# Nanobody substitutions at a mixed polar and nonpolar site on a TfoX domain protein

A site that places charged side chains beside hydrophobic ones poses a chemical problem: a binder must cover the nonpolar surface without stripping water from charges it cannot pair. The target here, a TfoX N-terminal domain-containing protein from a Gammaproteobacteria bacterium, presented such a site across its helices, strands and loops. All structures and binding outcomes below were computed, and none came from an experiment.

Target sequence: MTISPGHEQFVEYVVDLSQVIGPVYSKRMFGGHGIFLEGVMFGLVFNSTLYFKVDSDSRERYVSRGLDPFSYERKGKTTNLNYYQAPEEVLDDLNHERLE

Starting nanobody: QVQLQESGGGLVQAGGSLTLSCAVSGLTSDDYIMGWFRQAPGKEREFVAAITWSSGTTYYTDSVKGRFTISRDNAKNTVFLQMNSLKPEDTAVYYCAAQSLWMVGLRGSARGYIYWGQGTQVTVSS

Backbone model:
């Protein structure tokens, strides 16, 4: 159907919180919202859940914490992006920086 | 909590070498990317090199590849930048910085780095 009101509020929260980094913005994509800085997508919000881009070094940290990968299904095919569920500590760290 | 302090800057002739050091304190985990950035007068900070603290995987901007080497010593909590074949264009204030490994998408962007040192001046004369 559609993105829930809670999802939209969470996207706004993530974008607002991320302003401590710089002029972060969002775009609809993959059934949710991509999170961008200066043209680089580094995050994704889907179903009120934040995901971060990973590489081979960082993926193991996410997996060891039990954080799930994001996957996108279209026409019965599952496409895996290199994005994993963000740990709550990162949001807490950003919130601390913003309040300064 | 995390603190970074650079040292090793100075004046050197073109073609010369310098080693920069960055003392790191306050790390509570090994989930960081350590980076070097530089800023010449009137310019924005630019990415130079990065190293993943845990794995030692390295990344370099094109203009320093083959001339600069980033390394780290986890036991001494120190990051190094070996700069060889220095050019006048390398003149800048060099900054050590730390980024969360959880946000690797921003590895090449200064804005992705949370902790910064105070900088050390490198001047390359011709």
């Amino acid at each position: 159907m559609t993105i829930s009101p809670g999802h939209e509020q969470f996207v706004e929260y993530v974008v607002d919180l991320s302003q401590v980094i710089g002029p972060v913005y969002s775009k609809r994509m993959f059934g949710g919202h991509g999170i961008f800085l200066e043209g680089v997508m580094f995050g994704l919000v889907f179903n009120s859940t934040l995901y971060f881009k990973v590489d081979s070094d960082s993926r193991e940290r996410y997996v060891s914490r039990g954080l799930d990968p994001f996957s996108y299904e279209r026409k019965g095919k599952t496409t895996n992006l290199n994005y994993y569920q963000a740990p709550e500590e990162v949001l807490d760290d950003l919130n601390h920086e913003r309040l300064e | 909590q995390v603190q970074l302090q650079e040292s090793g800057g100075g004046l050197v002739q073109a073609g010369g070498s310098l080693t920069l050091s960055c003392a790191v304190s306050g790390l509570t985990s090994d989930d960081y990317i350590m980076g070097w950035f530089r800023q010449a007068p009137g310019k924005e900070r630019e990415f130079v090199a990065a190293i993943t603290w845990s794995s030692g995987t390295t990344y370099y901007t094109d203009s320093v590849k083959g001339r600069f080497t980033i390394s780290r010593d986890n036991a001494k909590n120190t990051v190094f930048l070996q700069m060889n074949s220095l050019k006048p264009e390398d003149t800048a204030v060099y900054y050590c910085a730390a980024q969360s490994l959880w946000m690797v998408g921003l590895r090449g962007s200064a804005r992705g780095y949370i902790y910064w040192g105070q900088g050390t001046q490198v001047t390359v004369s011709s």

Residues are numbered sequentially along each chain, without an antibody numbering scheme. In the starting model, the binder's CDR1 and CDR2 loops made polar contacts with target D57 and R61. CDR3 lay across target L37, F42, F52, Y62 and V90, with charged contacts at its edges. Each trial was compared with the parent, the best design up to that point, and all substitutions were in the binder.

## The polar edges of the site

Trial 1 made T57→I in CDR2, where the threonine had packed against and hydrogen-bonded to target D57. Computed binding went down sharply, and the variant could not be placed reliably on the target. Isoleucine keeps threonine's branched shape but lacks its hydroxyl, so it probably crowded the carboxylate without offering it a partner.

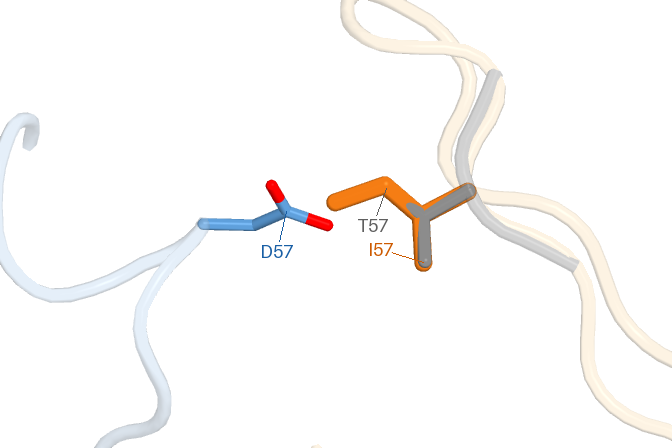
T57→I beside target D57, with the variant overlaid on the parent's pose; in the close-ups, old side chains are gray, new ones orange and target residues blue. The close-ups each come from a single predicted structure, whose polar contacts are dashed; the text counts only contacts that most of the models share.

Trial 2 combined D31→Q in CDR1 with R111→G in CDR3. Binder D31 had formed a salt bridge with target R61, while R111 had paired with target E38 and lain against I21, G22, P23 and L37. The predicted effect was negative. The nanobody adopted a different pose, with Q31 against target V40 and the G111 backbone bonded to R61. Losing charge pairs at both edges may have let it reorient.

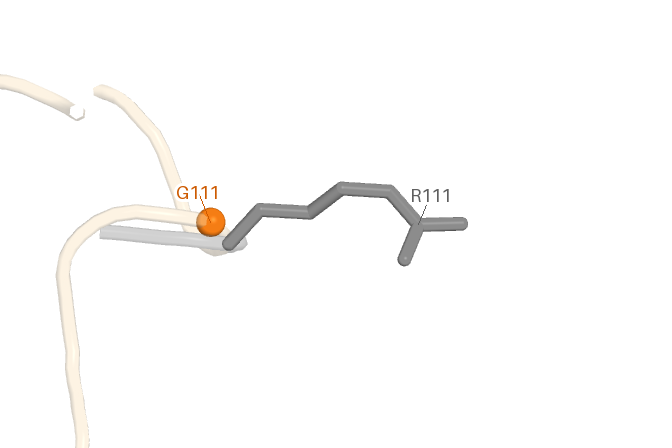
R111→G, with the parent overlaid on the new pose and no target residue near enough to draw.

In trial 3, D30→E and D31→K replaced the CDR1 aspartates that both paired with target R61. These substitutions were predicted to destabilize the complex severely, and no dependable pose emerged. Lysine beside an arginine plausibly turned attraction into repulsion, although the longer glutamate may also have contributed.

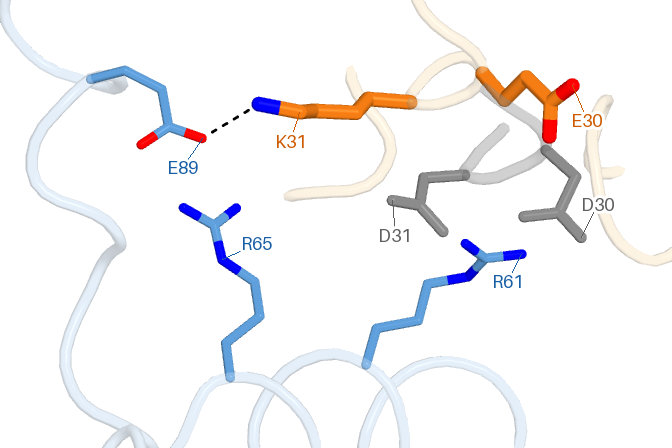
D30→E and D31→K with target R61, R65 and E89.

Trial 4 tested R111→S alone, replacing the arginine that bridged to target E38 and covered the surface around I21. Computed binding went up, and the variant became the parent. S111 kept contact with target I21 and made a backbone hydrogen bond to R98, while binder I114 now packed against target L94. The smaller side chain probably let this part of CDR3 settle closer, outweighing the lost salt bridge.

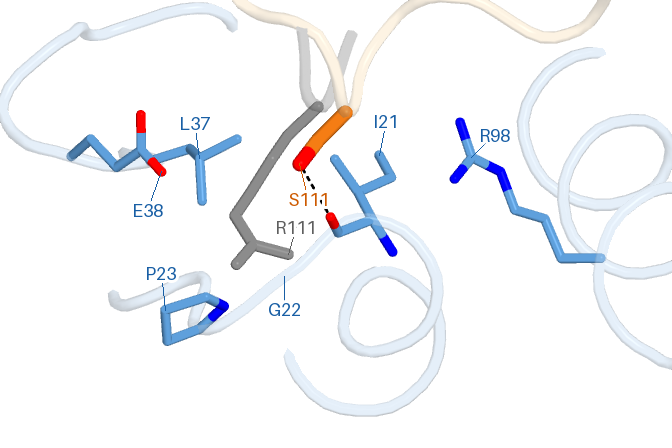
R111→S among target I21, G22, P23, L37, E38 and R98.

## CDR3 across the strands and helices

Trial 5 paired V104→N with L106→Y. The valine had rested on target V54 and D55, and the leucine on I21, L37 and F42. The predicted effect was strongly negative, and the binding mode was left uncertain. A polar amide and a bulky phenol may both have been poor replacements for compact aliphatic groups, but their effects could not be separated.

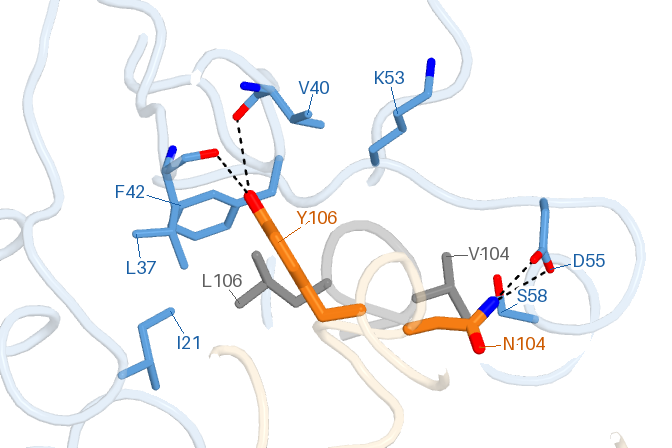
V104→N and L106→Y with target I21, L37, V40, F42, K53, D55 and S58.

Trial 6 introduced S109→T and G112→D. The serine had only grazed target L37 and E38, and the glycine had been marginally in touch with R98. The pair was predicted to be very harmful and gave no trustworthy pose. Such light contacts did not explain the loss, though added branching and charge may have disturbed the loop's shape.

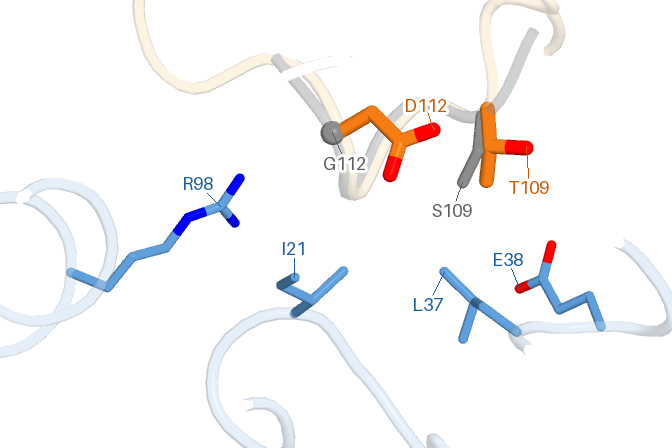
S109→T and G112→D overlaid on the parent's pose, near target I21, L37, E38 and R98.

In trial 7, L101→Q replaced a leucine lying against the helical target residues S58 and R61. It was predicted to diminish binding greatly. Q101 packed on R61 and hydrogen-bonded to it, and binder W102 and V104 gained some packing. However, binder D30 lost its salt bridge to R61, and T52 and M103 lost packing on target D57 and V90, respectively. Leucine probably supported the arginine without competing for its charged tip.

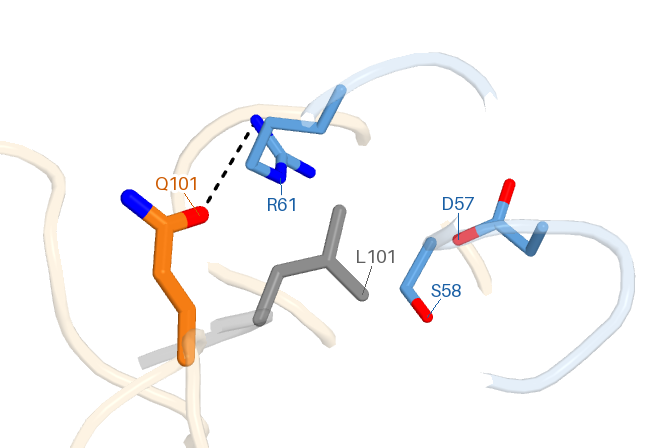
L101→Q beside target D57, S58 and R61.

Trial 8 made M103→L and S109→Q. The methionine had sat on target F42, F52 and V90, whereas the serine scarcely reached L37 and E38. Together they were predicted to stabilize the complex, and both were carried forward. L103 packed on target F42, F52 and L94, while Q109 hydrogen-bonded to E38 and lay against V40. Leucine's lower flexibility or glutamine's longer reach, or both, could account for the gain.

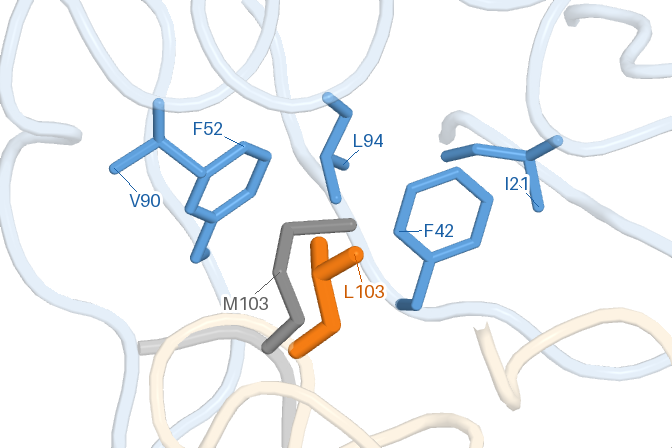
M103→L among target I21, F42, F52, V90 and L94.

Trial 9 combined V104→H with S111→N. The valine had contacted target V54 and D55, and in this parent the serine bonded to E38 and, through its backbone, to R98. Computed binding fell steeply. H104 hydrogen-bonded to target D55 and N111 to E38, and binder T57 and W102 gained packing. Yet binder L103 and I114 both left target L94, and binder Y113 lost its backbone bond to R98. The larger side chains may have lifted CDR3 off that helical surface.

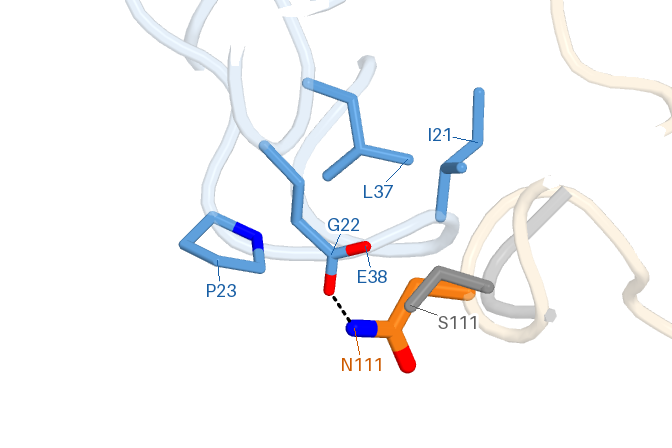
S111→N with target I21, G22, P23, L37 and E38.

## CDR2 and the adjoining helix

Trial 10 made T52→I and S111→R. Binder T52 had packed on and hydrogen-bonded to target D57, and S111 had bonded to E38 and R98. A large negative effect was predicted, with no reliable placement of the binder. The lost hydroxyl beside D57 was a plausible cause, but restoring an arginine whose removal had been favorable in trial 4 could also have mattered.

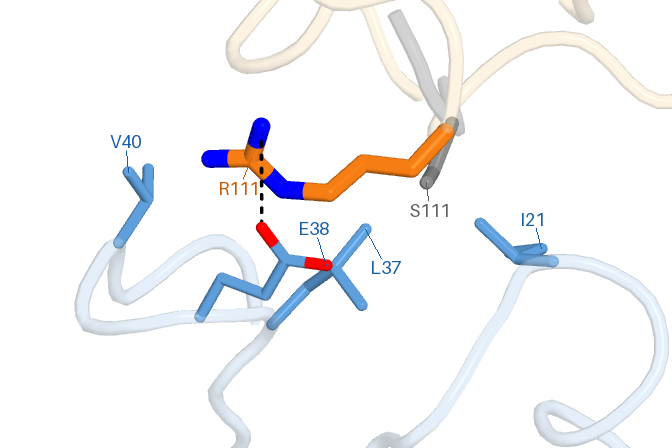
S111→R near target I21, L37, E38 and V40.

Trial 11 paired S54→I with W102→M. The serine had hydrogen-bonded to target R61. The tryptophan had spanned R61, Y62, P87 and V90, with a backbone bond to Y62. The combination was predicted to destabilize the complex greatly and produced no credible pose. Methionine probably could not match the indole's broad face, and isoleucine could not bond to the arginine; neither loss was tested alone.

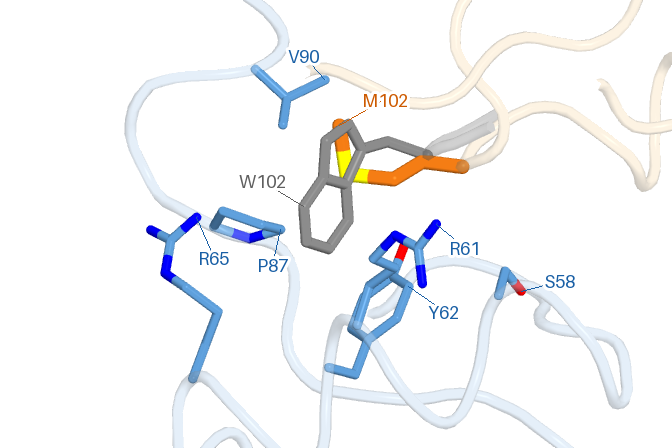
W102→M overlaid on the parent's pose, with target S58, R61, Y62, R65, P87 and V90.

In trial 12, L101→E placed an acid where leucine had packed on target S58 and R61. The substitution was predicted to be highly harmful. E101 formed a salt bridge with R61 but also sat close to the like charge of target D57. Binder D31 lost its own bridge to R61, and T52 lost its hold on D57, although binder T57 gained packing there. As with glutamine, a new polar contact appeared to come at the expense of established ones.

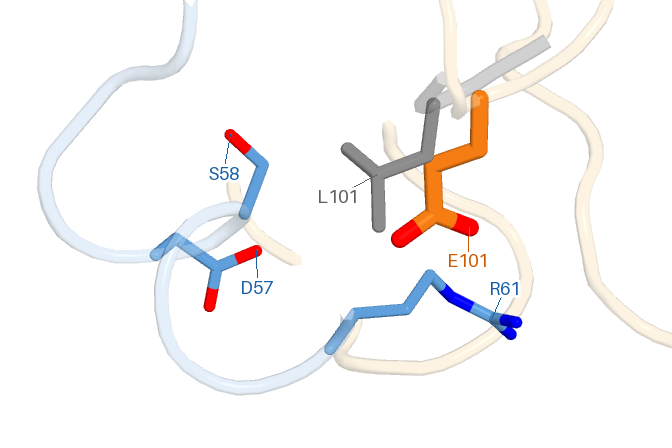
L101→E beside target D57, S58 and R61.

Trial 13 introduced S54→R and G105→L. The serine had bonded to target R61, and the glycine had lightly brushed V40, F42 and K53. Computed binding dropped heavily. In an altered pose, L105 packed on target I21, F42 and F52, while R54 only skimmed E38. Repulsion from R61, too little room for leucine in the original pose, or both may have driven the move.

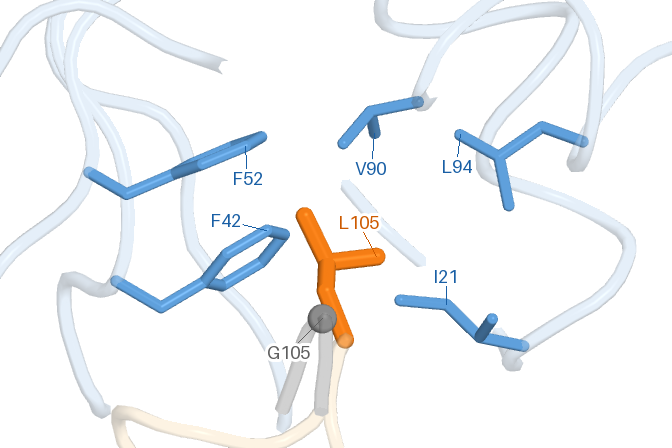
G105→L with target I21, F42, F52, V90 and L94, and the parent overlaid on the new pose.

## The hydrophobic center and its borders

Trial 14 tested V104→P, replacing the valine on the target's loop residues V54 and D55. It was predicted to diminish binding. P104 kept those contacts and added target S58, but the neighboring binder L103 no longer reached target L94. Proline preserved a compact nonpolar surface, so its constraint on the backbone was a possible cause.

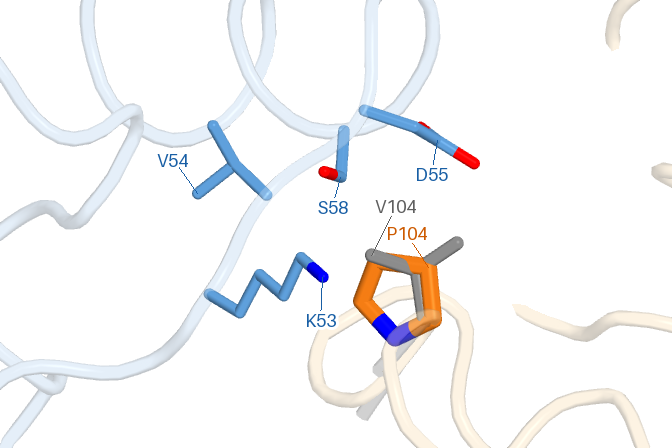
V104→P against target K53, V54, D55 and S58.

In trial 15, L106→Q changed the leucine covering target L37, V40 and F42. The predicted effect was large and negative. Q106 kept only faint contact with L37 and F42, and the pose shifted. Binder Y32 and Y115 found target D93, and W102 reached R65, but binder D30 and D31 lost R61 and T52 lost its bond to D57. The leucine probably anchored CDR3 on the nonpolar strands and thereby helped position the other loops.

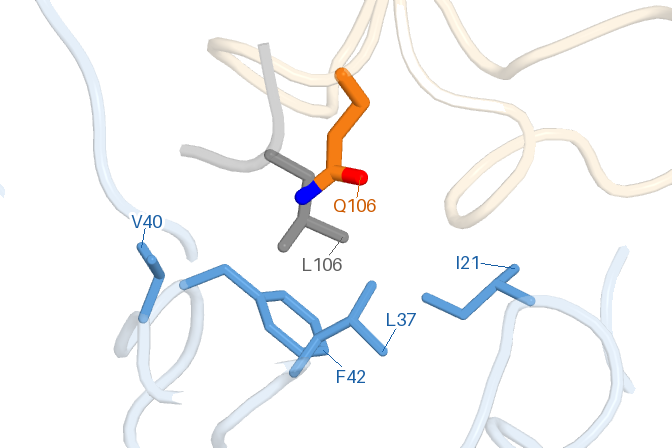
L106→Q with target I21, L37, V40 and F42.

Trial 16 made T52→I and T57→L, replacing CDR2 threonines that each hydrogen-bonded to target D57. Computed binding went far down, and the model gave no settled pose. Consistent with trial 1, hydrocarbon side chains probably shielded the carboxylate from water without satisfying it.

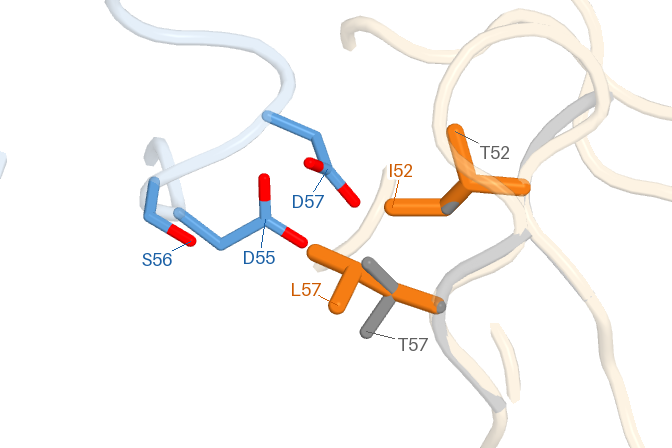
T52→I and T57→L overlaid on the parent's pose, near target D55, S56 and D57.

Trial 17 combined G105→A with G112→A. G105 had made only glancing contact with target V40, F42 and K53, and G112 with I21. The pair was predicted to boost binding and entered the parent. A105 packed on target F42 and K53, while A112 remained at the fringe of I21. Binder T57, W102 and V104 gained packing, whereas T52 and L103 lost some and R107 gave up its salt bridge to target D55. A methyl group may have filled a small gap at 105, and either alanine may have stiffened the loop.

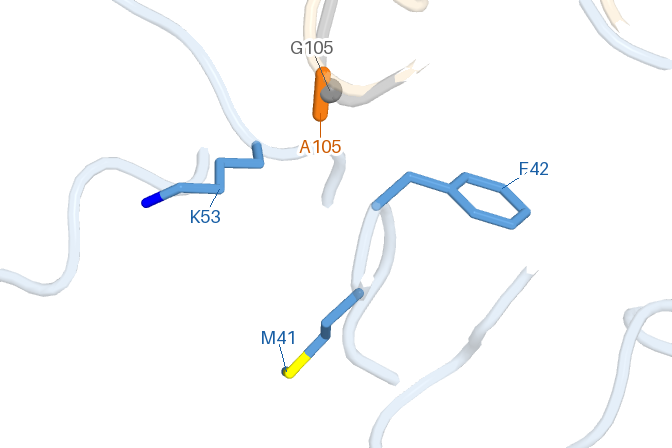
G105→A beside target M41, F42 and K53.

Trial 18 made Y32→F in CDR1, where the tyrosine had been just within reach of target E97. This was predicted to be harmful. F32 had no consistent target contact, and binder Y113 and I114 lost their contacts with target R98 and L94, respectively. The hydroxyl may have helped hold that edge in place, though its slight direct contact hardly explained the result.

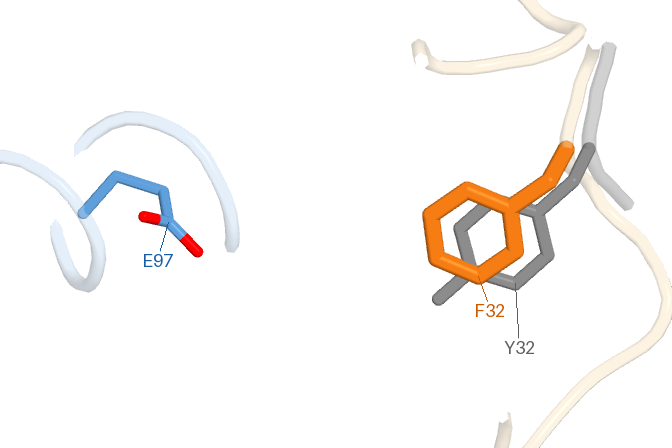
Y32→F near target E97.

Trial 19 paired L103→V with S111→W. The leucine had packed on target F42 and F52, and in this parent the serine hydrogen-bonded to the backbone of I21. The substitutions were predicted to destabilize the complex substantially, leaving the pose unresolved. Valine may have been too short to reach the aromatic rings, and tryptophan too large for the space beside I21.

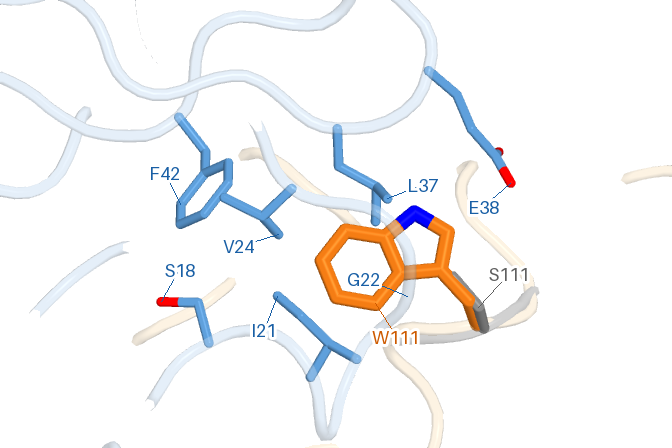
S111→W overlaid on the parent's pose, among target S18, I21, G22, V24, L37, E38 and F42.

## The resulting interface

The best design was the parent established in trial 17, carrying M103→L, G105→A, S109→Q, R111→S and G112→A, all in CDR3. Its computed binding was far above that of the starting nanobody, and its interface was modelled with confidence.

Its sequence: QVQLQESGGGLVQAGGSLTLSCAVSGLTSDDYIMGWFRQAPGKEREFVAAITWSSGTTYYTDSVKGRFTISRDNAKNTVFLQMNSLKPEDTAVYYCAAQSLWLVALRGQASAYIYWGQGTQVTVSS

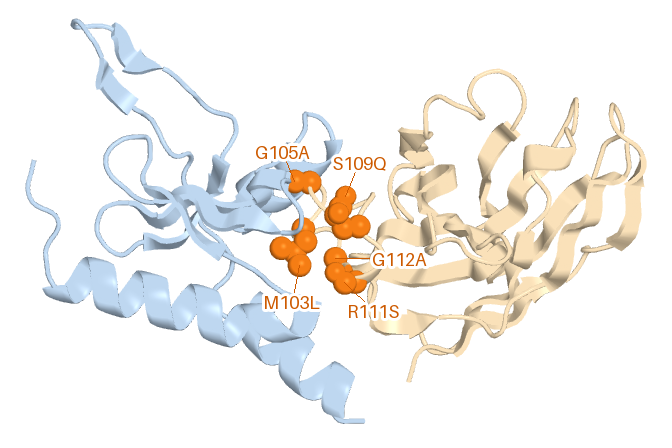
The whole complex, with the target pale blue, the binder pale orange and side chains that differ from the start shown as orange spheres.

## What the site asks of a binder

The predictions favored a nonpolar CDR3 center with closely matched side chains: L101 against target R61, W102 across Y62, P87 and V90, L103 on F42 and F52, V104 on V54 and D55, A105 on F42 and K53, and L106 on L37, V40 and F42. Single substitutions supported the choices at 101, 104 and 106 most directly.

Around that center, they favored retaining the binder's hydroxyls at 52, 55 and 57 for target D57, and its aspartates at 30 and 31 and serine at 54 for target R61. On the other side they favored a small serine at 111 near target I21, tyrosine at 32 and, within paired substitutions, glutamine at 109 reaching target E38 and alanine at 112. Binder residues 113 to 115 completed the modelled interface along target L94, E97 and R98.

The predictions argued against hydrocarbon replacements beside target D57, polar residues at binder 101 or 106, and proline at 104. With less certainty, they also disfavored positive charge near target R61 and bulk at binder 105 or 111. A new hydrogen bond or salt bridge was not favored when it displaced the contacts around it.